Substitutions in a minibinder against a bacterial DUF5678 domain-containing protein

The target is a bacterial DUF5678 domain-containing protein: MKWESIRQQYPNKWVLLEAIDAYSTDGRRIINKSSVVNYFNDSKEALTEYKELHKNAPDRELYVVHTSKQDLHVVERKWLGIRV

The starting minibinder, the first reference, is: EPYPYLLVADVQGRELVVEADSPEEYLRLARARLEGWIAGTDDEIDRRAYEIQIEEVEIMAAEDAQ

Backbone model:
Amino acid sequence: MKWESIRQQYPNKWVLLEAIDAYSTDGRRIINKSSVVNYFNDSKEALTEYKELHKNAPDRELYVVHTSKQDLHVVERKWLGIRV
Amino acid sequence: EPYPYLLVADVQGRELVVEADSPEEYLRLARARLEGWIAGTDDEIDRRAYEIQIEEVEIMAAEDAQ
């Protein structure tokens, strides 16, 4: 689902997303499509499930975000070691 | 000398950019910035998002320190 569709289906919710179609550019992670793993009224519940899923499968690209925001905000950790 | 870590996030429309030589340092800098944002907001959703961001940076820093 695209972010706007997620906001419409899950209004005013904390959502745990998994990225389906994403790429990195200019130091940002762009998420074109994601799936809703779960949704919550309580951010603590969302974070708890995030931590459990991340611990069990660290390679899953998971995000905890609130659907009240128009833009999808995500963290990207960049590796700045030896540059080419 | 280039830093080994660059953390970039857009948290509730505010940009967080941290450059550091170690996971411990980027956690310290990110936490300090986010705690300042928490203290400066009356919006409950924004405050919770900043708090969640701290938890996520803590997880990332612990993994990078391994």
């Amino acid at each position: 689902m695209k972010w706007e569709s997620i906001r419409q289906q899950y209004p005013n919710k904390w959502v745990l997303l998994e990225a389906i179609d994403a790429y990195s550019t200019d130091g940002r992670r762009i998420i074109n499509k994601s799936s809703v793993v779960n949704y919550f009224n309580d951010s603590k519940e969302a974070l708890t499930e995030y931590k459990e899923l991340h611990k069990n499968a660290p390679d899953r690209e998971l995000y905890v975000v609130h659907t009240s925001k128009q833009d999808l905000h995500v963290v990207e950790r960049k590796w700045l070691g030896i540059r080419v | 000398e280039p830093y080994p870590y660059l953390l970039v996030a857009d948290v509730q429309g505010r940009e967080l950019v941290v450059e550091a030589d170690s996971p411990e340092e980027y956690l310290r800098l990110a936490r300090a910035r986010l705690e300042g944002w928490i203290a400066g907001t009356d919006d409950e959703i924004d405050r919770r998002a900043y708090e969640i961001q701290i938890e996520e940076v803590e997880i990332m820093a612990a993994e990078d320190a391994q």

All structures and effects on binding here are a prediction model's presumably sensible estimates, not measurements.

Trial 1 is D10F/E63Q, and computed binding goes down. In the reference, the binder's Asp10 and Glu63 hydrogen-bond to the target's His73 and His54, respectively. The variant has no reliable placement, so the cause is uncertain, but phenylalanine cannot keep the first bond and glutamine may weaken the second.

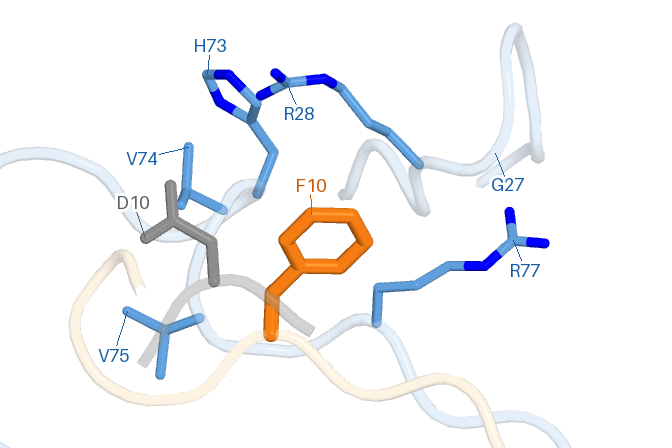
D10F near target His73 and Val75, with the old side chain gray, the new one orange and target residues blue. Dashes in these pictures mark polar contacts in a single prediction; some don't hold up in repeat predictions, and the text doesn't count them.

With G13R/D43R, trial 2 is far less likely to bind, by the model. Both are binder loop positions: Gly13 has no lasting contact, and Asp43 only grazes target Lys69. The model cannot dock the variant confidently. The arginines may repel that lysine, or losing glycine may strain the loop.

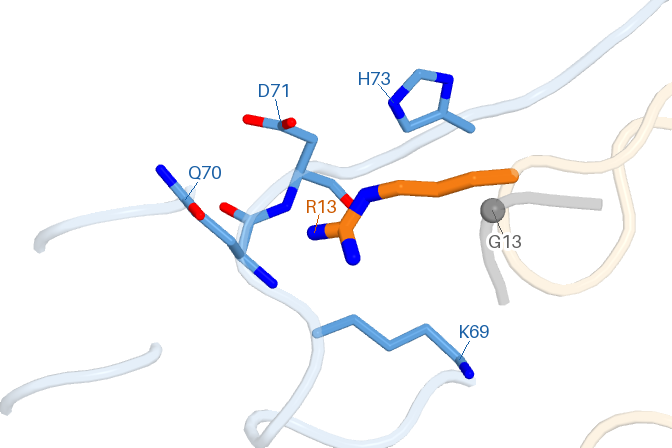
G13R beside target Lys69, Gln70, Asp71 and His73.

In trial 3, E15W/E55K, computed binding falls sharply. The binder's Glu15, on strand 2, and Glu55, on helix 2, normally form salt bridges with target Arg28 and Lys51. No convincing complex emerges, plausibly because both acids are gone and a positive charge now faces Lys51.

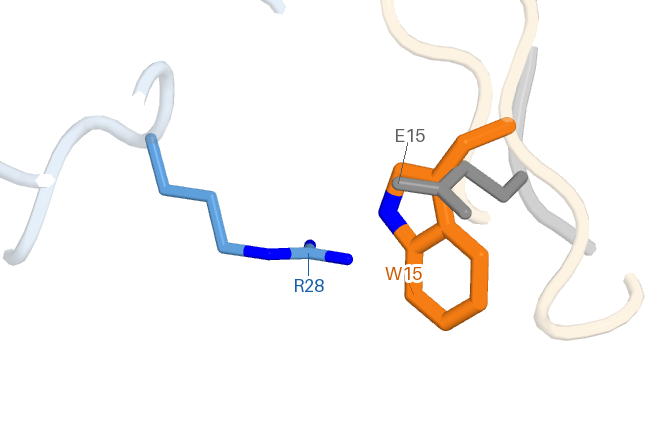
E15W overlaid on the reference pose, with target Arg28.

Trial 4, P4E/I59E, lowers computed binding. The binder's Pro4 has a backbone hydrogen bond with target Leu80, and its Ile59 rests against target Lys51. The variant's position is uncertain. Glutamate might seem a good partner for lysine, but it may be a poor replacement for nonpolar packing along the lysine's stem.

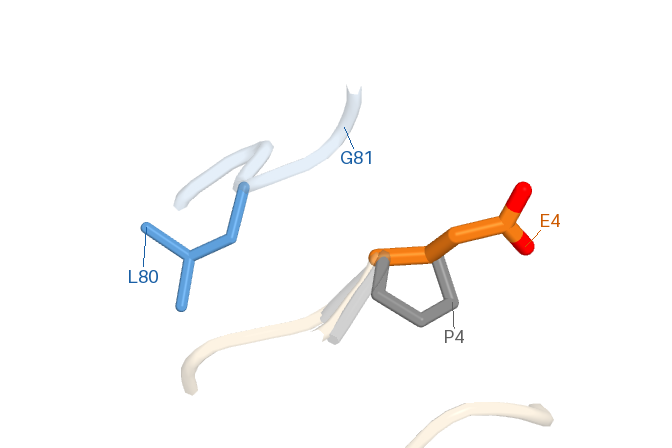
P4E laid onto the reference pose, near target Leu80 and Gly81.

P2F/I52Q in trial 5 sends computed binding far down, leaving no dependable pose. Binder Pro2 has no regular partner, whereas Ile52 on helix 2 nestles among target Trp14, Leu47 and Val64. A polar amide in that hydrophobic patch is the likelier cause, though the substitutions are not separated.

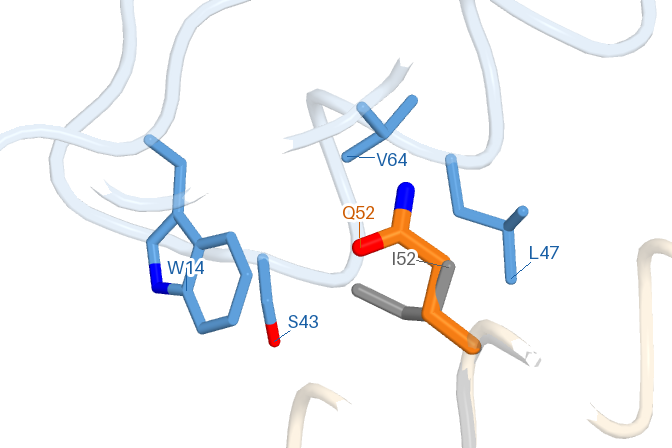
I52Q superimposed on the reference pose, with target Trp14, Ser43, Leu47 and Val64.

Trial 6, V8F/E63K, is less likely to bind, by the model, and cannot be placed with confidence. Binder Val8 pairs through its backbone with target Glu76, and a bulky ring could crowd that pairing. Lysine may also suit target His54 less well than the binder's Glu63 does.

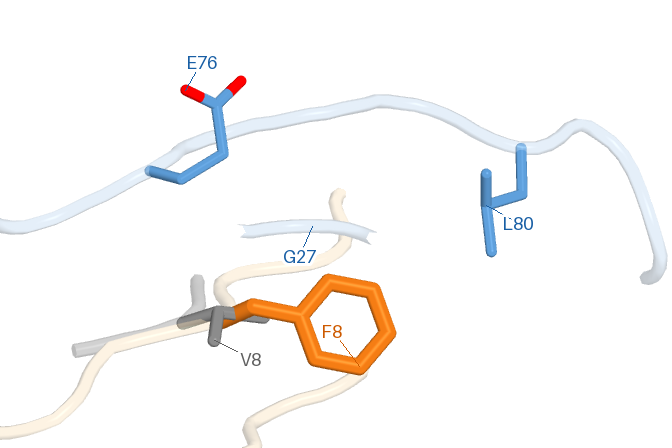
V8F among target Gly27, Glu76 and Leu80.

Trial 7 is L7M/E56I, and computed binding goes up. Binder Leu7 lies against target Val75 and Arg77, while methionine only brushes Glu76 and Arg77. Binder position 56 touches target Tyr50 before and after, and isoleucine probably covers that ring without the cost of burying a charge. Elsewhere, binder Ala49 reaches target Trp14 and binder Asp10 bridges to target Lys69, while the binder's Leu6 and Gln12 lose packing. Both substitutions carry into the new reference.

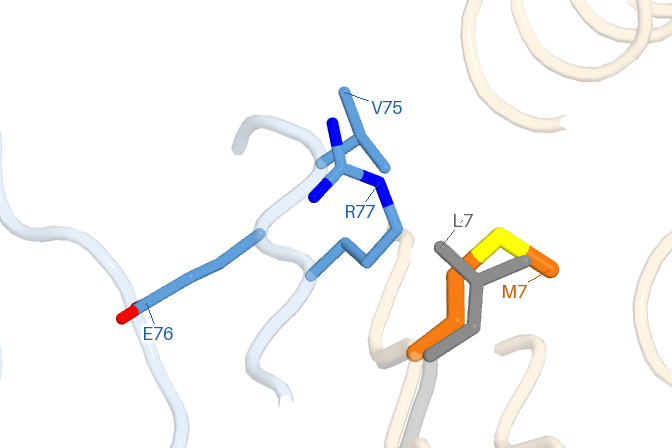
L7M alongside target Val75, Glu76 and Arg77.

With Y3W/Y26E in trial 8, computed binding drops. Tryptophan loses binder Tyr3's light contact with the target loop around Trp79. The new Glu26 on binder helix 1 gains a salt bridge to target Arg77, but binder Glu55 stops packing against target Lys51. The lost tyrosine may also have supported the binder's own fold.

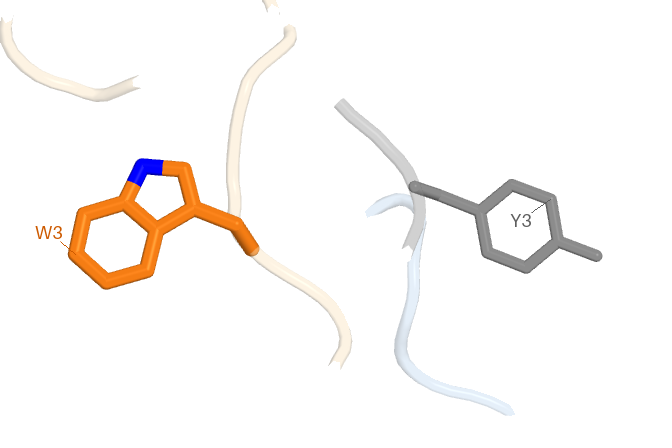
Y3W with the old binder laid onto the new pose and no target residue near enough to draw.

Trial 9, P4V/I45H, makes binding less likely, by the model. Binder Val4 gains a backbone bond to target Ile82 and touches Val84. Binder His45 keeps isoleucine's contacts with target Trp14 and His66 and adds hydrogen bonds to His66 and Ser68. These gains do not explain the decline, though stripping water from histidine could cost more than its bonds repay.

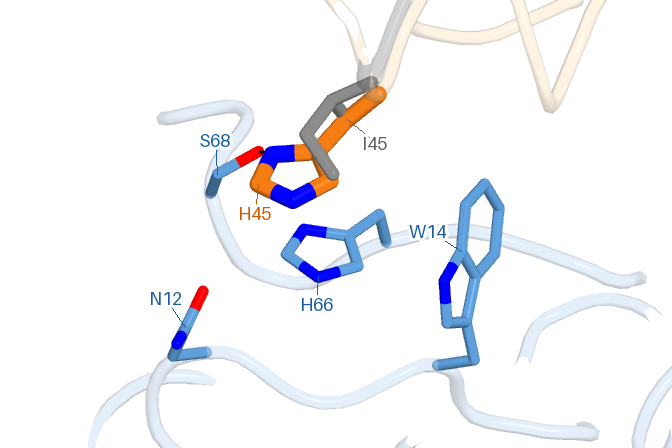
I45H with target Asn12, Trp14, His66 and Ser68.

D10S/R48A leaves computed binding about level in trial 10. Binder Ser10 still touches target His73 but loses aspartate's bonds to it and to Lys69. Binder Ala48 keeps target Trp14 and lets go of Ser43. The binder's Asp46 takes over the Lys69 salt bridge, which may compensate.

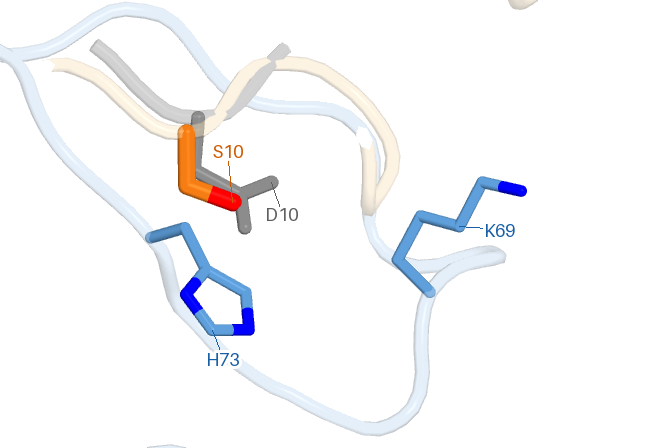
D10S beside target Lys69 and His73.

In trial 11, D10T/E55T, computed binding hardly moves. Binder Thr10 behaves like serine, with binder Asp46 again pairing with target Lys69. Binder Thr55 stays against target Leu47 but gives up Lys51, suggesting that this salt bridge is dispensable here.

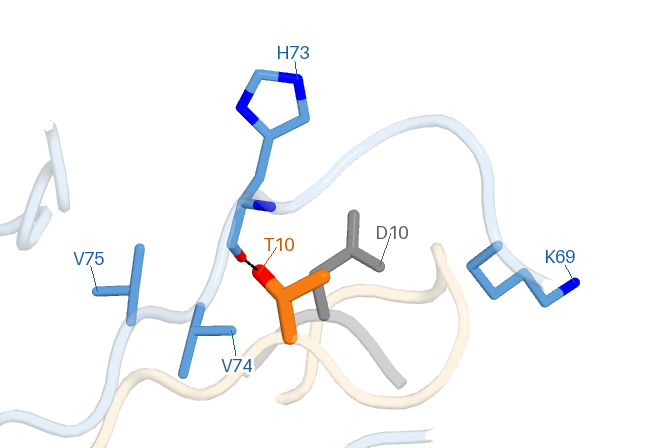
D10T near target Lys69, His73, Val74 and Val75.

Trial 12 brings L6Y/I59Y, and computed binding goes down steeply. Binder Tyr6 settles against target Lys78 and Leu80, where leucine makes only glancing contacts. Binder Tyr59 keeps target Lys51 and adds hydrogen bonds to the target's His54 and Lys55 backbone. However, binder Ile52 loses target Leu47 and binder Glu55 loses its packing against Lys51, so the larger rings may lever helix 2 out of place.

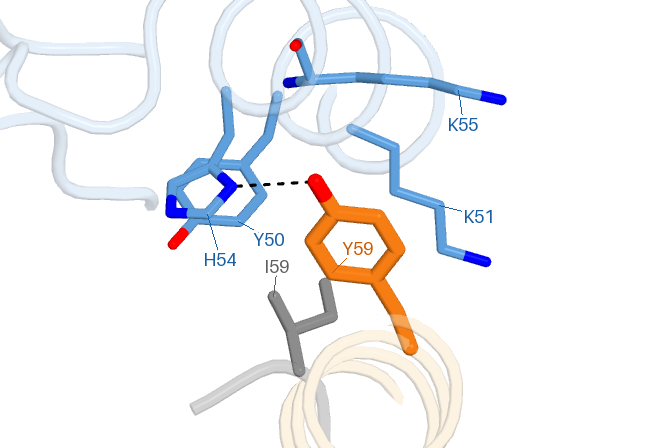
I59Y with target Tyr50, Lys51, His54 and Lys55.

By the model, P4L/E63N in trial 13 is less likely to bind. Binder Leu4, like proline, only skims the target's terminal loop. Binder Asn63 retains the hydrogen bond to target His54 but no longer packs against it, perhaps because it is shorter than glutamate.

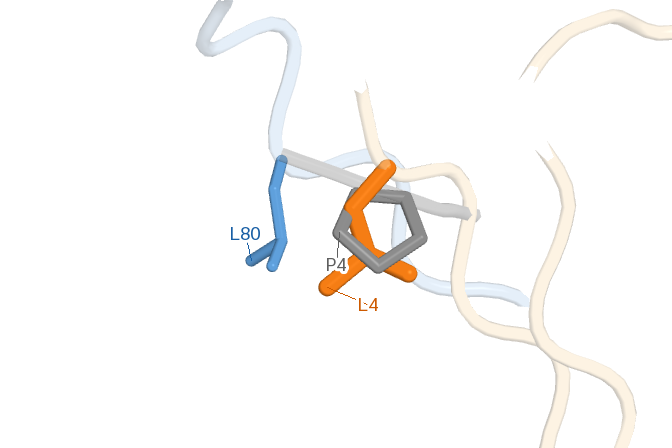
P4L next to target Leu80.

Trial 14, E1N/Q53I, raises computed binding. Binder position 1 has no persistent contact either way, and Ile53 loses glutamine's faint touch on target Val75. Target Lys69 trades binder Asp10 for Asp46 and Gln12, but that also happens in variants that fare worse, so the contacts leave the gain unexplained. This variant becomes the reference.

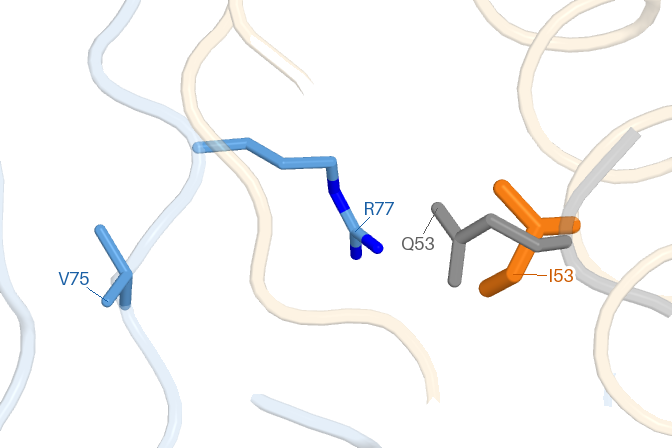
Q53I near target Val75 and Arg77.

With R48D/I53Q, trial 15 is more likely to bind, by the model. Binder Asp48 keeps arginine's packing against target Trp14 and Ser43 and adds a hydrogen bond to Ser43, which binder Ile52 now reaches too. The binder's restored Gln53 has no steady partner. A shorter residue at 48 may let helix 2 sit closer, although neither substitution is tested alone. Both pass into the reference.

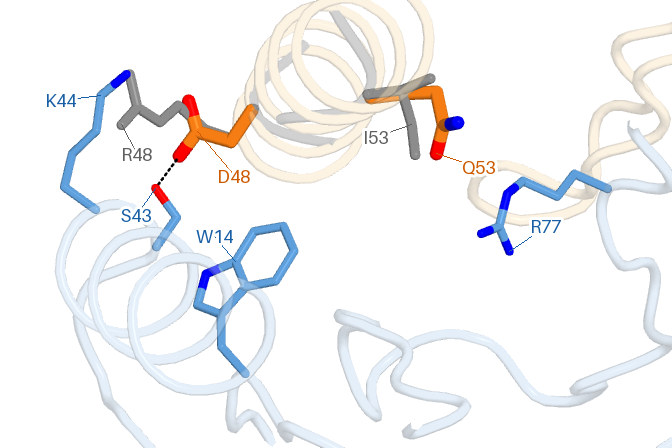
R48D/I53Q with target Trp14, Ser43, Lys44 and Arg77.

Trial 16 is N1Q/P4E, and computed binding is essentially unchanged. Glutamine loses the backbone hydrogen bond that binder Asn1 now makes to target Arg83, while binder Glu4 gains one to target Gly81. Tolerance of P4E here points toward I59E as the trouble in trial 4, though the backgrounds differ.

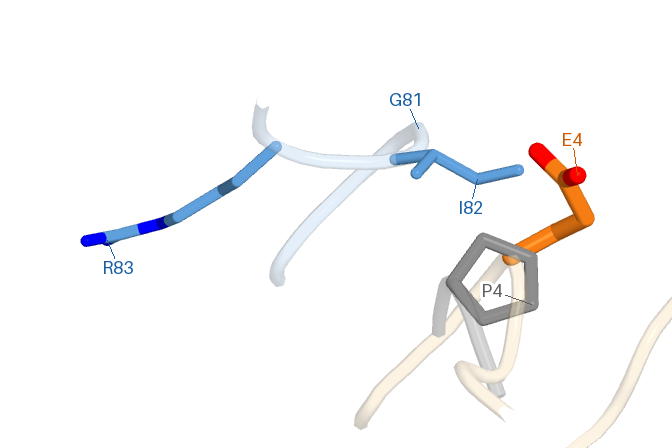
P4E beside target Gly81, Ile82 and Arg83.

E15V/I52K in trial 17 makes binding far less likely, by the model, with no trustworthy pose. Valine cannot keep binder Glu15's salt bridge to target Arg28, and lysine puts a charge where binder Ile52 meets target Trp14, Leu47 and Val64. Both positions figure in earlier steep falls, so either could be responsible.

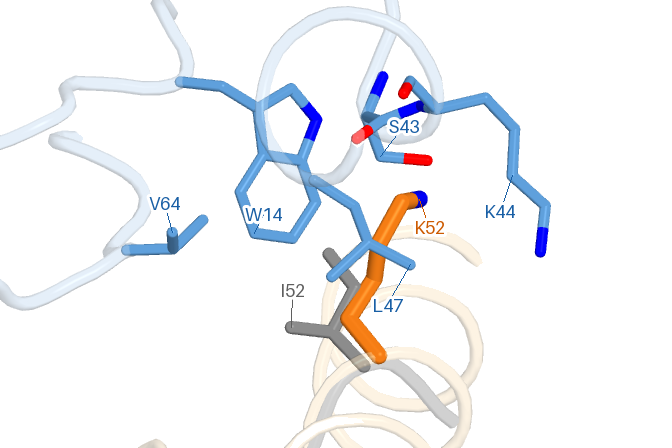
I52K overlaid on the reference pose, with target Trp14, Ser43, Leu47 and Val64.

In trial 18, M7A/I56V, computed binding declines. Binder Ala7 packs against target Arg77, which methionine only brushes, binder Val56 still meets target Tyr50, and binder Asp64 gains target Trp79. The contacts show no clear cause, but the smaller side chains may bury less surface.

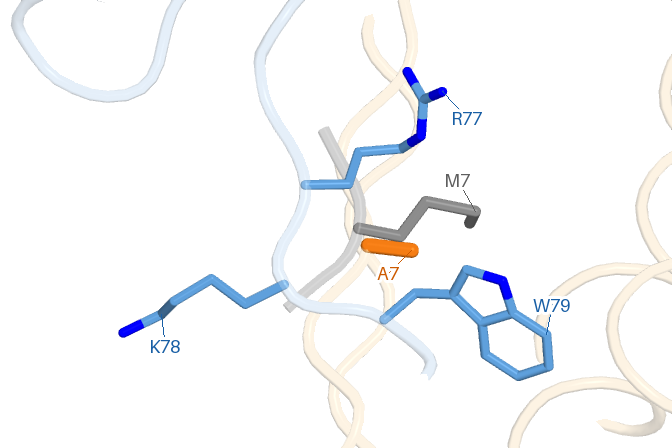
M7A near target Arg77, Lys78 and Trp79.

The best design overall comes from trial 15, carries E1N/L7M/R48D/E56I, and has far higher computed binding than the start: NPYPYLMVADVQGRELVVEADSPEEYLRLARARLEGWIAGTDDEIDRDAYEIQIEIVEIMAAEDAQ

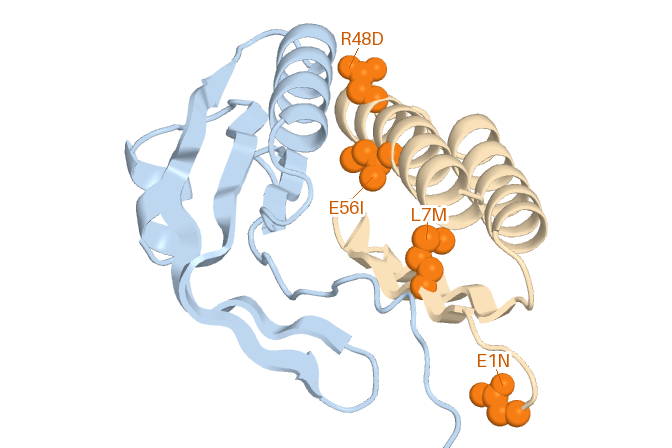
The whole final complex, with the target pale blue, the binder pale orange and side chains that differ from the start as orange spheres.

The predictions favor a binder that pairs the backbone of its Leu6 and Val8 with target Lys78 and Glu76 and lays a helix across the target's hydrophobic surface. That helix does best with nonpolar side chains: Ile45, Ala49 and Ile52 around target Trp14, Ile56 on target Tyr50, and Ile59 along target Lys51. Around them, the favored design uses acids, pairing binder Glu15, Asp46, Asp48 and Glu63 with target Arg28, Lys69, Ser43 and His54, respectively. Binder positions 10 and 55 tolerate small polar residues.

Because the substitutions come in pairs, individual blame is tentative. Still, the predictions argue against polar residues at binder position 52, losing the glutamates at 15 or 63, adding positive charge near the target's lysines, and putting bulky aromatics in place of smaller interface residues, even when they add contacts.